The target is the acyl carrier protein of Photorhabdus luminescens.

Target sequence: MNQLEIVARESLVASLTISITAQAISLQENMSDAYGLTSLNKVLFITSLCNKMKIDLSRFTEDDLENMRTLGNVIDILSAHAAT

Starting nanobody, numbered sequentially along the chain: QVQLQESGGGLVQAGGSLRLSCAASGHTSSIIAMGWFRQAPGKEREFVGAIPRYFSISSYADSVKDRFTISRDNAKNTVYLEMNNLKPEDTAVYYCAAVDDVYFPNGGGFYPNYWGQGTQVTVSS

Backbone model:
Amino acid sequence: MNQLEIVARESLVASLTISITAQAISLQENMSDAYGLTSLNKVLFITSLCNKMKIDLSRFTEDDLENMRTLGNVIDILSAHAAT
Amino acid sequence: QVQLQESGGGLVQAGGSLRLSCAASGHTSSIIAMGWFRQAPGKEREFVGAIPRYFSISSYADSVKDRFTISRDNAKNTVYLEMNNLKPEDTAVYYCAAVDDVYFPNGGGFYPNYWGQGTQVTVSS
């Protein structure tokens, strides 16, 4: 498991109101539907994750945010921006 | 070491409008969201609304949805609360709040690290 996925799982768990382990998070589940992630807490989760991983958040659009529906989406989108 | 300063509170008649401002100063580069809470006499402090630093997505308590609007001016490190169609039940001390980029503790809510001193809003019937 790479560093981005580790930090993303931990950051998501910290942003949820339910009790769940980082290992139990599915990369394929919709984070709002499966885990109750609110729109505000999603933005704060992404912001905190980008700060920790030193990824430039200013390059993301609101469309990018809408496409971050699963944790897998988050990881894929952040990986693509880090490569450029 | 962030300071928050509210302004714009006062007395207004029901159905009226007010605009609150909150200017952030100090080490503001780490702030990732700002928002507003309120506390009426004899009640617990309650969330009103918040806006993240980088995106246009705002969140509001159901009781103020469609009447209150949060906006920001990033160049001035200032957020605004525009309150329309005010009701006597909106009477409260309004607090500006900010959260920095530290990881959220348990609970997943909006948990501000910084608070203003508060500004009184009084809505007469």

Nothing was measured in the lab: structures and outcomes alike are computed predictions.

## Design 1: position 104

The first mutation was F to L at position 104 in CDR3, where the ring lay against target S15 and L44. It was predicted to be neutral, and the starting design remained the reference. L104 only grazed the target, while binder G108 gained a backbone hydrogen bond with target L16, perhaps offsetting the looser packing.

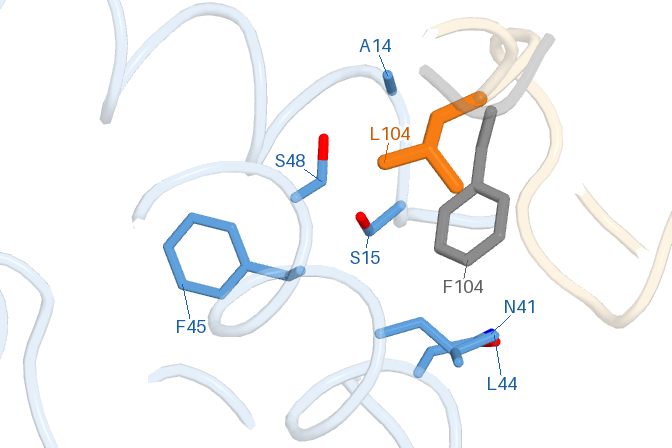
F to L at position 104 near target A14, S15, L44 and S48, with the old side chain gray, the new one orange and target residues blue. Each close-up shows one of several predicted models, with close polar atoms joined by dashes; a bond that most other predictions lack is treated as absent in the text.

## Design 2: positions 50, 102 and 110

This design combined A to Y at position 50, V to I at 102 and F to N at 110. The old residues lightly touched target L40, S48, and N41 and L44, respectively. It scored below the reference. No reliable binding arrangement emerged, leaving the cause unclear.

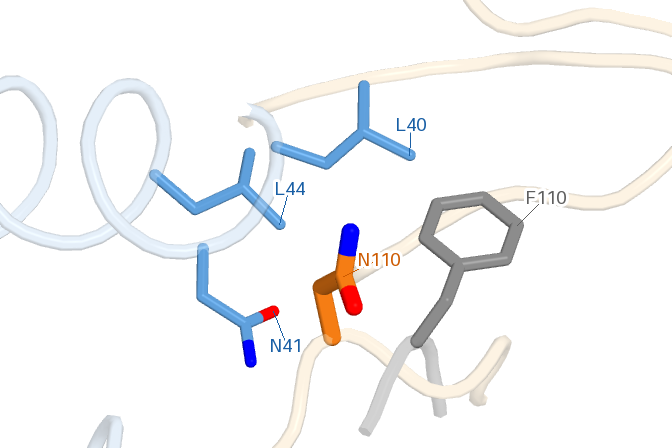
F to N at position 110, with target L40, N41 and L44.

## Design 3: position 103

Y to N at position 103 removed a ring that rested on target A14. The design scored level with the reference and was not kept. N103 made no lasting contact, but binder P105 settled against A14, possibly standing in for it.

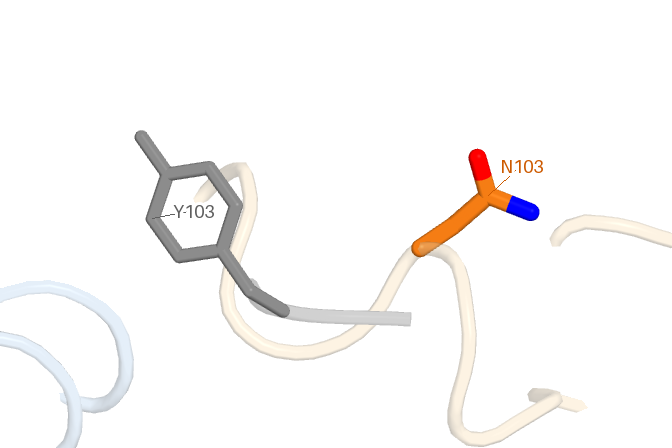
Y to N at position 103, with the old binder overlaid on the new pose.

## Design 4: positions 54, 101, 105 and 109

The mutations were Y to F at position 54, D to P at 101, P to A at 105 and G to F at 109. Y54 lay against target T47 and L57, D101 hydrogen-bonded to N51, and P105 and G109 brushed A14 and N41, respectively. The set was predicted to be neutral and was not kept. F54 retained both contacts, suggesting the hydroxyl was dispensable, while P101 traded the hydrogen bond for packing against target S48.

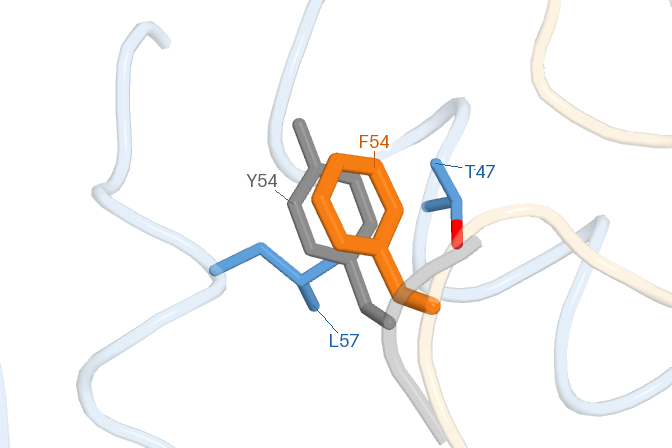
Y to F at position 54, with target T47 and L57.

## Design 5: position 108

G to Y at position 108 replaced a CDR3 residue whose backbone hydrogen-bonded to target N41. It came out ahead in the prediction and became the reference. Y108 had no persistent target contact, and binder V102 took over from F104 against target L44. The contacts do not explain the gain, though replacing flexible glycine may have reshaped the loop.

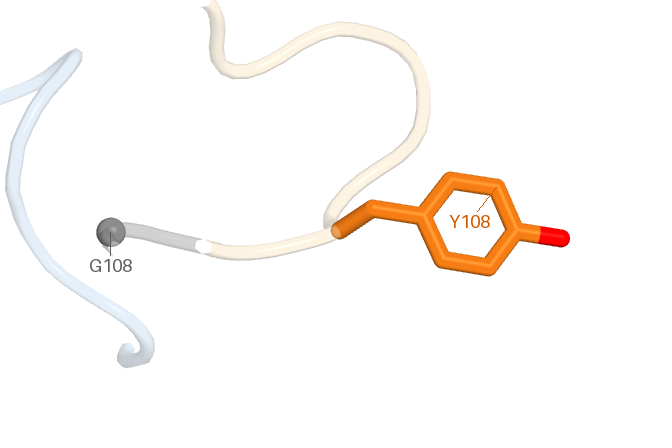
G to Y at position 108, with the old binder overlaid on the new pose.

## Design 6: positions 57, 101 and 110

I to L at position 57 accompanied D to R at 101 and F to D at 110. I57 contacted target V43 and L65, D101 now had a hydrogen bond to S48 and a salt bridge to K52, and F110 grazed N41 and L44. The design scored far below the reference, with no dependable pose. Placing a positive charge near target K52 may have contributed.

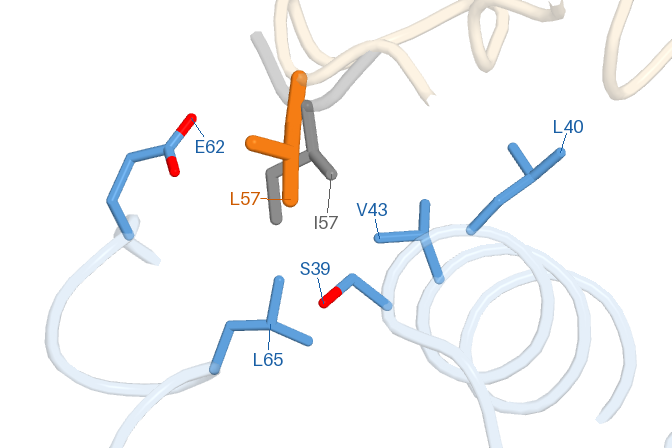
I to L at position 57, overlaid on the earlier pose near target V43 and L65.

## Design 7: positions 50, 52 and 56

CDR2 received A to Q at position 50, P to V at 52 and S to Y at 56. A50 skimmed target L40, P52 sat against L40 and V43, and the S56 backbone hydrogen-bonded to E62. Together the mutations were predicted to be strongly deleterious. The binder could not be placed reliably; added bulk and the loss of proline's rigidity were both plausible causes.

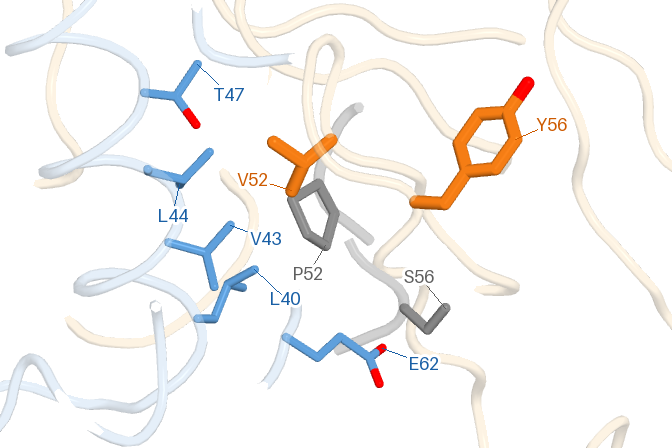
P to V at position 52 and S to Y at 56, with target L40, V43 and E62.

## Design 8: positions 55, 56, 101 and 104

Here the mutations were F to W at position 55, S to R at 56, D to Y at 101 and F to V at 104. F55 nestled among target V43, L57, F60, E62 and L65. S56 bonded to E62, D101 to S48 and K52, and F104 leaned on A14. The prediction put this design far behind the reference. With the pose uncertain, no single mutation could be blamed.

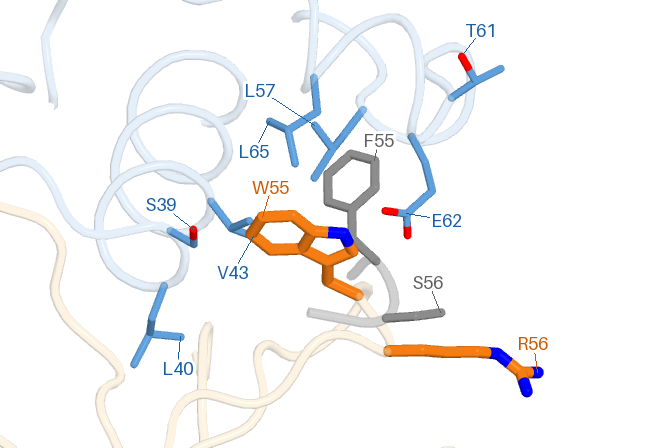
F to W at position 55 and S to R at 56, overlaid on the earlier pose near target V43, L57, E62 and L65.

## Design 9: positions 52, 55 and 56

P to G at position 52, F to Y at 55 and S to N at 56 altered the contacts with target L40 and V43, the pocket around F60, and E62, respectively. The design scored below the reference, and its pose shifted. Y55 hydrogen-bonded to the backbone of target L57 and F60, but G52 and N56 made only glancing contact. The new bonds apparently did not make up for lost packing.

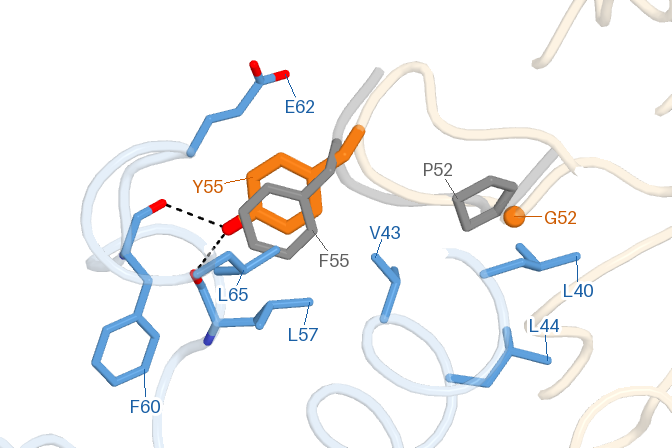
F to Y at position 55 and P to G at 52, with target L40, V43, L57 and F60.

## Design 10: position 55

F to I at position 55 was tested alone, at the mostly hydrophobic pocket of target V43, L57, F60, E62 and L65. It was predicted to be strongly deleterious, and no trustworthy pose remained. Hydrophobicity alone seemed insufficient, probably because a branched chain cannot reproduce the ring's reach and flat face.

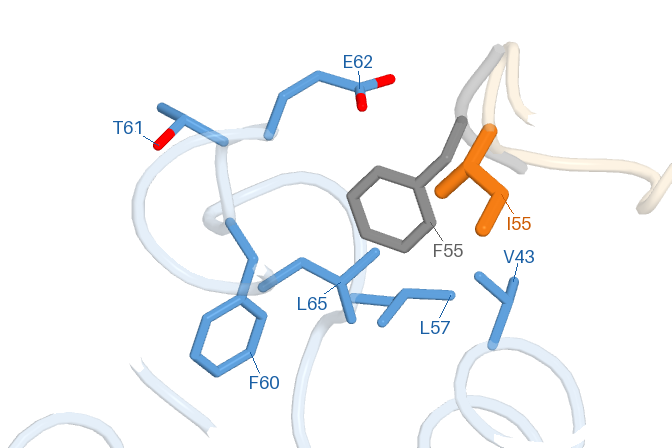
F to I at position 55, overlaid on the earlier pose near target V43, L57, F60 and L65.

## Design 11: position 55

F to V at position 55 put a smaller side chain at the same pocket. It scored far below the reference, again without a settled pose. Valine likely left too much of the space unfilled.

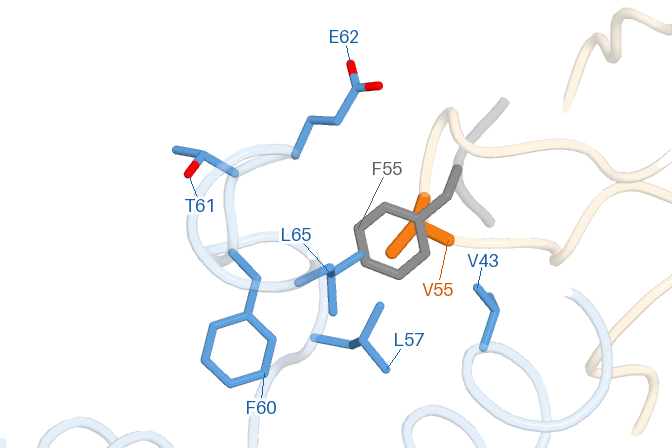
F to V at position 55, with target V43, L57, F60 and L65.

## Design 12: positions 52, 54 and 103

This design carried P to A at position 52, Y to R at 54 and Y to D at 103. P52 had contacted target L40 and V43, Y54 had covered T47 and L57, and Y103 had brushed A14. It came out behind in the prediction. The pose moved, A52 touched only lightly, R54 kept just L57, and binder F55 lost target V43. Reduced hydrophobic contact was the likely cost.

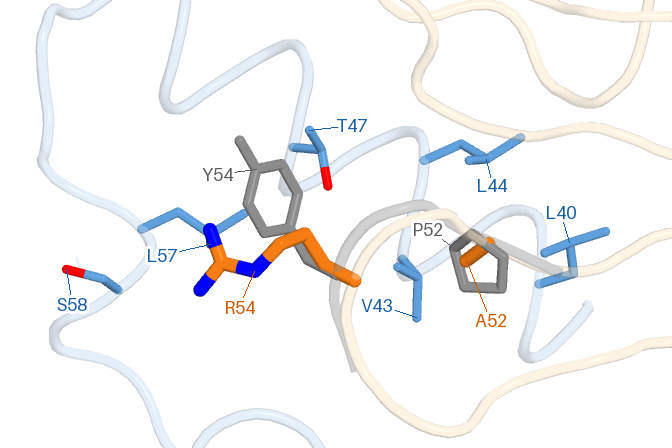
Y to R at position 54 and P to A at 52, with target L40, V43, T47 and L57.

## Design 13: positions 55, 101 and 103

F to R at position 55, D to S at 101 and Y to R at 103 replaced the pocket ring, the partner of target S48 and K52, and a light contact with A14. The design scored far below the reference and had no reliable placement. A charge probably suited the pocket poorly, though that mutation was not isolated.

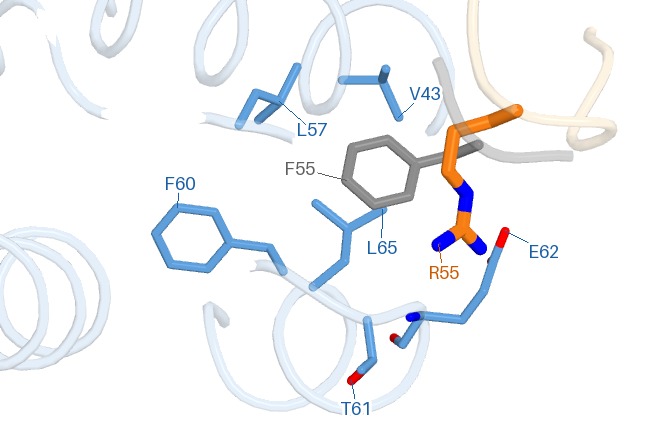
F to R at position 55, overlaid on the earlier pose near target V43, L57, E62 and L65.

## Design 14: positions 55, 104 and 109

F to L at both positions 55 and 104 came with G to R at 109. F55 occupied the pocket, F104 lay on target A14, and G109 had no regular contact. The combination was predicted to be strongly deleterious, with the pose unresolved. Since L104 had been neutral in the starting design, suspicion fell mainly on L55, although R109 was never tested alone.

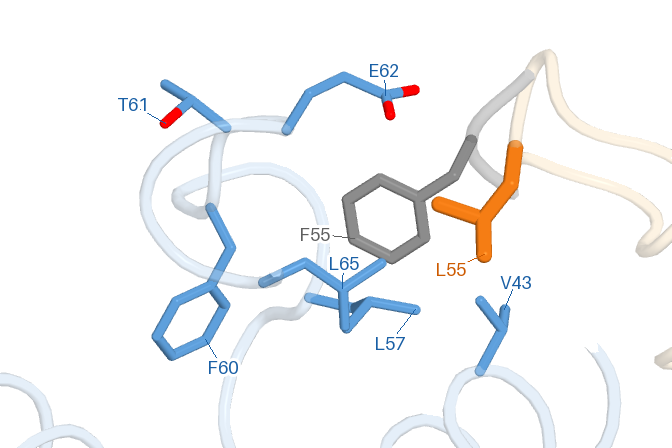
F to L at position 55, overlaid on the earlier pose near target V43, L57, F60 and L65.

## Design 15: positions 32, 50, 103 and 110

The mutations were I to Y at position 32, A to N at 50, Y to F at 103 and F to Y at 110. I32, in CDR1, pressed against target L44 and T47; the others lightly met L40, A14, and N41 and L44, respectively. This design came out far behind in the prediction, lacking a credible pose. Larger residues at 32 and 50 may have crowded the target helix.

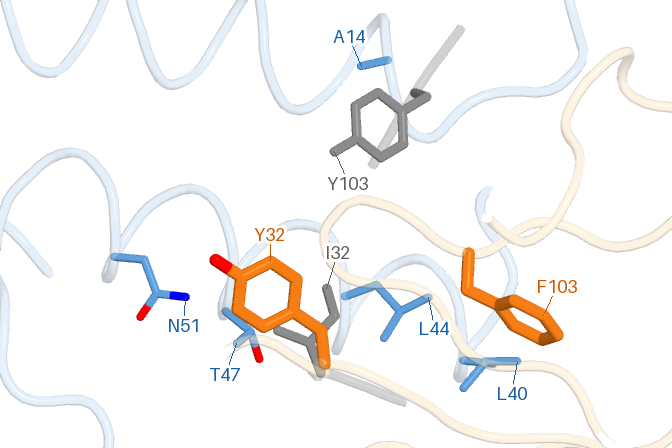
I to Y at position 32 and Y to F at 103, overlaid on the earlier pose near target A14, L44 and T47.

## Design 16: positions 57, 58 and 105

I to V at position 57 joined S to T at 58 and P to Y at 105. Only I57 had steady contacts, with target V43 and L65. The design scored above the reference and replaced it. V57 lay against target S39 and V43, T58 made no lasting contact, and Y105 grazed A14. A closer fit at 57 was possible, but the credit could not be divided.

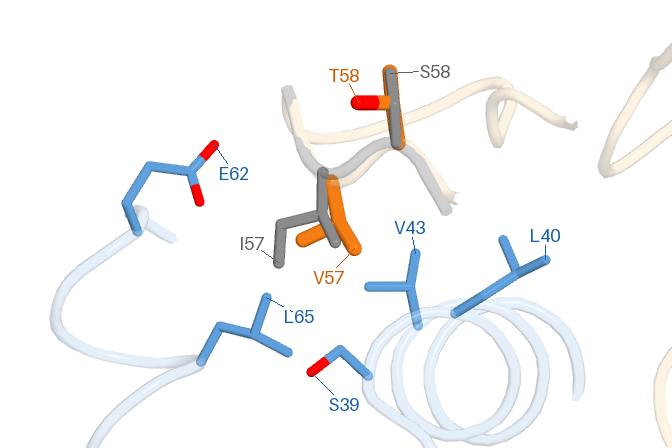
I to V at position 57 and S to T at 58, with target S39, V43 and L65.

## Design 17: positions 32, 101 and 107

Next came I to P at position 32, D to E at 101 and G to S at 107. I32 contacted target L44 and T47, D101 hydrogen-bonded to S48, and G107 skimmed V13, A14 and L16. The set was predicted to be deleterious. In the shifted pose, P32 lost L44, S107 only brushed T17, and E101 had no steady partner, hinting that length mattered at 101 as well as charge.

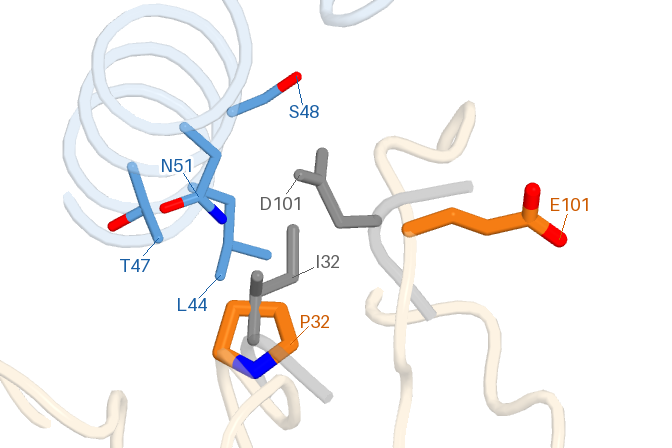
I to P at position 32 and D to E at 101, with target L44, T47 and S48.

## Design 18: positions 54, 56, 99 and 103

This design had Y to I at position 54, S to G at 56, V to Q at 99 and Y to N at 103. Y54 lay on target T47 and L57, S56 hydrogen-bonded to E62, and the other two made no steady contact. It came out ahead in the prediction and became the reference. I54 met target V43 and L57, Q99 grazed L44, and G56 gave up the E62 bonds. Binder F55 lost target L57, but D101 gained packing against N51, and Y105 both leaned on S48 and hydrogen-bonded to its backbone. Better seating of CDR3 may have outweighed the losses.

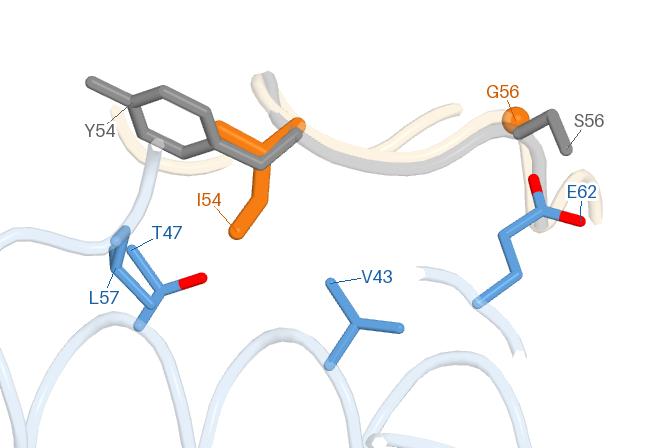
Y to I at position 54 and S to G at 56, with target V43, T47, L57 and E62.

## Design 19: positions 29, 53 and 102

S to F at position 29, R to S at 53 and V to P at 102 changed residues with no persistent target contact. The design scored far below the reference. The new residues made no steady contact either, but binder F104 lost target S11, A14 and S15. Proline may have distorted CDR3, though it was not tested alone.

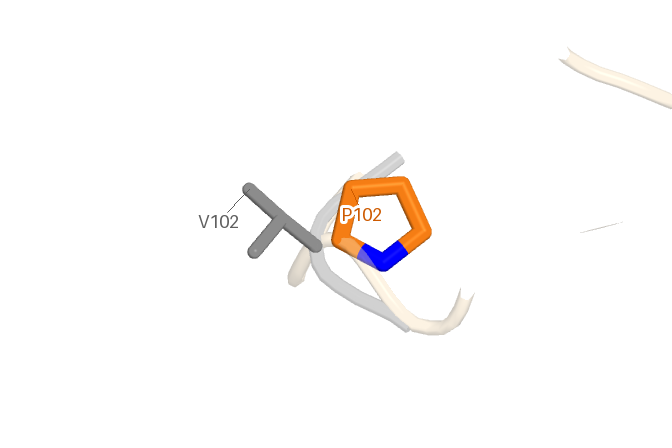
V to P at position 102, with no target residue close enough to draw.

## What the predictions favor

Design 18, which carried forward the mutations of designs 5 and 16, was the best overall. It scored far above the start, with a moderately confident predicted interface.

Final sequence: QVQLQESGGGLVQAGGSLRLSCAASGHTSSIIAMGWFRQAPGKEREFVGAIPRIFGVTSYADSVKDRFTISRDNAKNTVYLEMNNLKPEDTAVYYCAAQDDVNFYNGYGFYPNYWGQGTQVTVSS

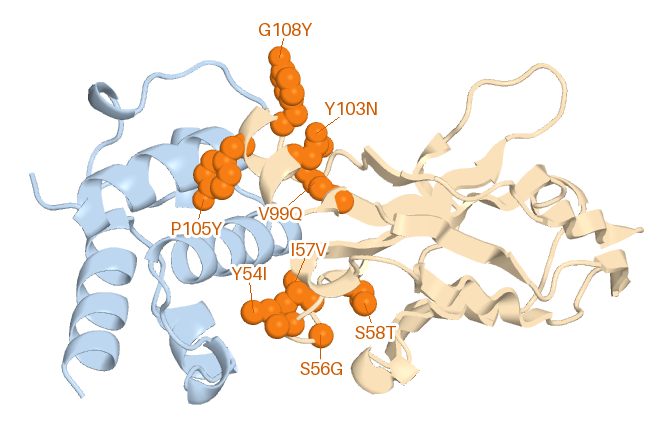
The final complex, with the target pale blue, the binder pale orange and side chains that differ from the start as orange spheres.

The predictions favored hydrophobic coverage of target L40, V43 and L44, supplied by binder I32, A33, P52, I54, V57 and F110. The clearest preference was for phenylalanine at 55, which finally contacted target V43, F60, T61, E62 and L65. Isoleucine and valine there were each strongly deleterious alone, and every other replacement appeared in a design that fell behind.

In CDR3, the favored arrangement had a short acidic D101 hydrogen-bonding to target S48 and N51. The F104 ring lay among target S11, A14, S15, L44, F45 and S48, while Y105 added packing and hydrogen bonds at S11 and S48. The backbones of binder Y108 and G109 bonded to target A14, and that of F110 to N41. Tyrosine at 108 was the only mutation predicted to be beneficial on its own, whereas the ring at 103 and the S56 bonds to target E62 appeared dispensable.

Beyond keeping F55, the predictions argued more tentatively, from combined mutations, against replacing I32 or P52, enlarging A50, putting a positive charge at 101 or introducing proline at 102.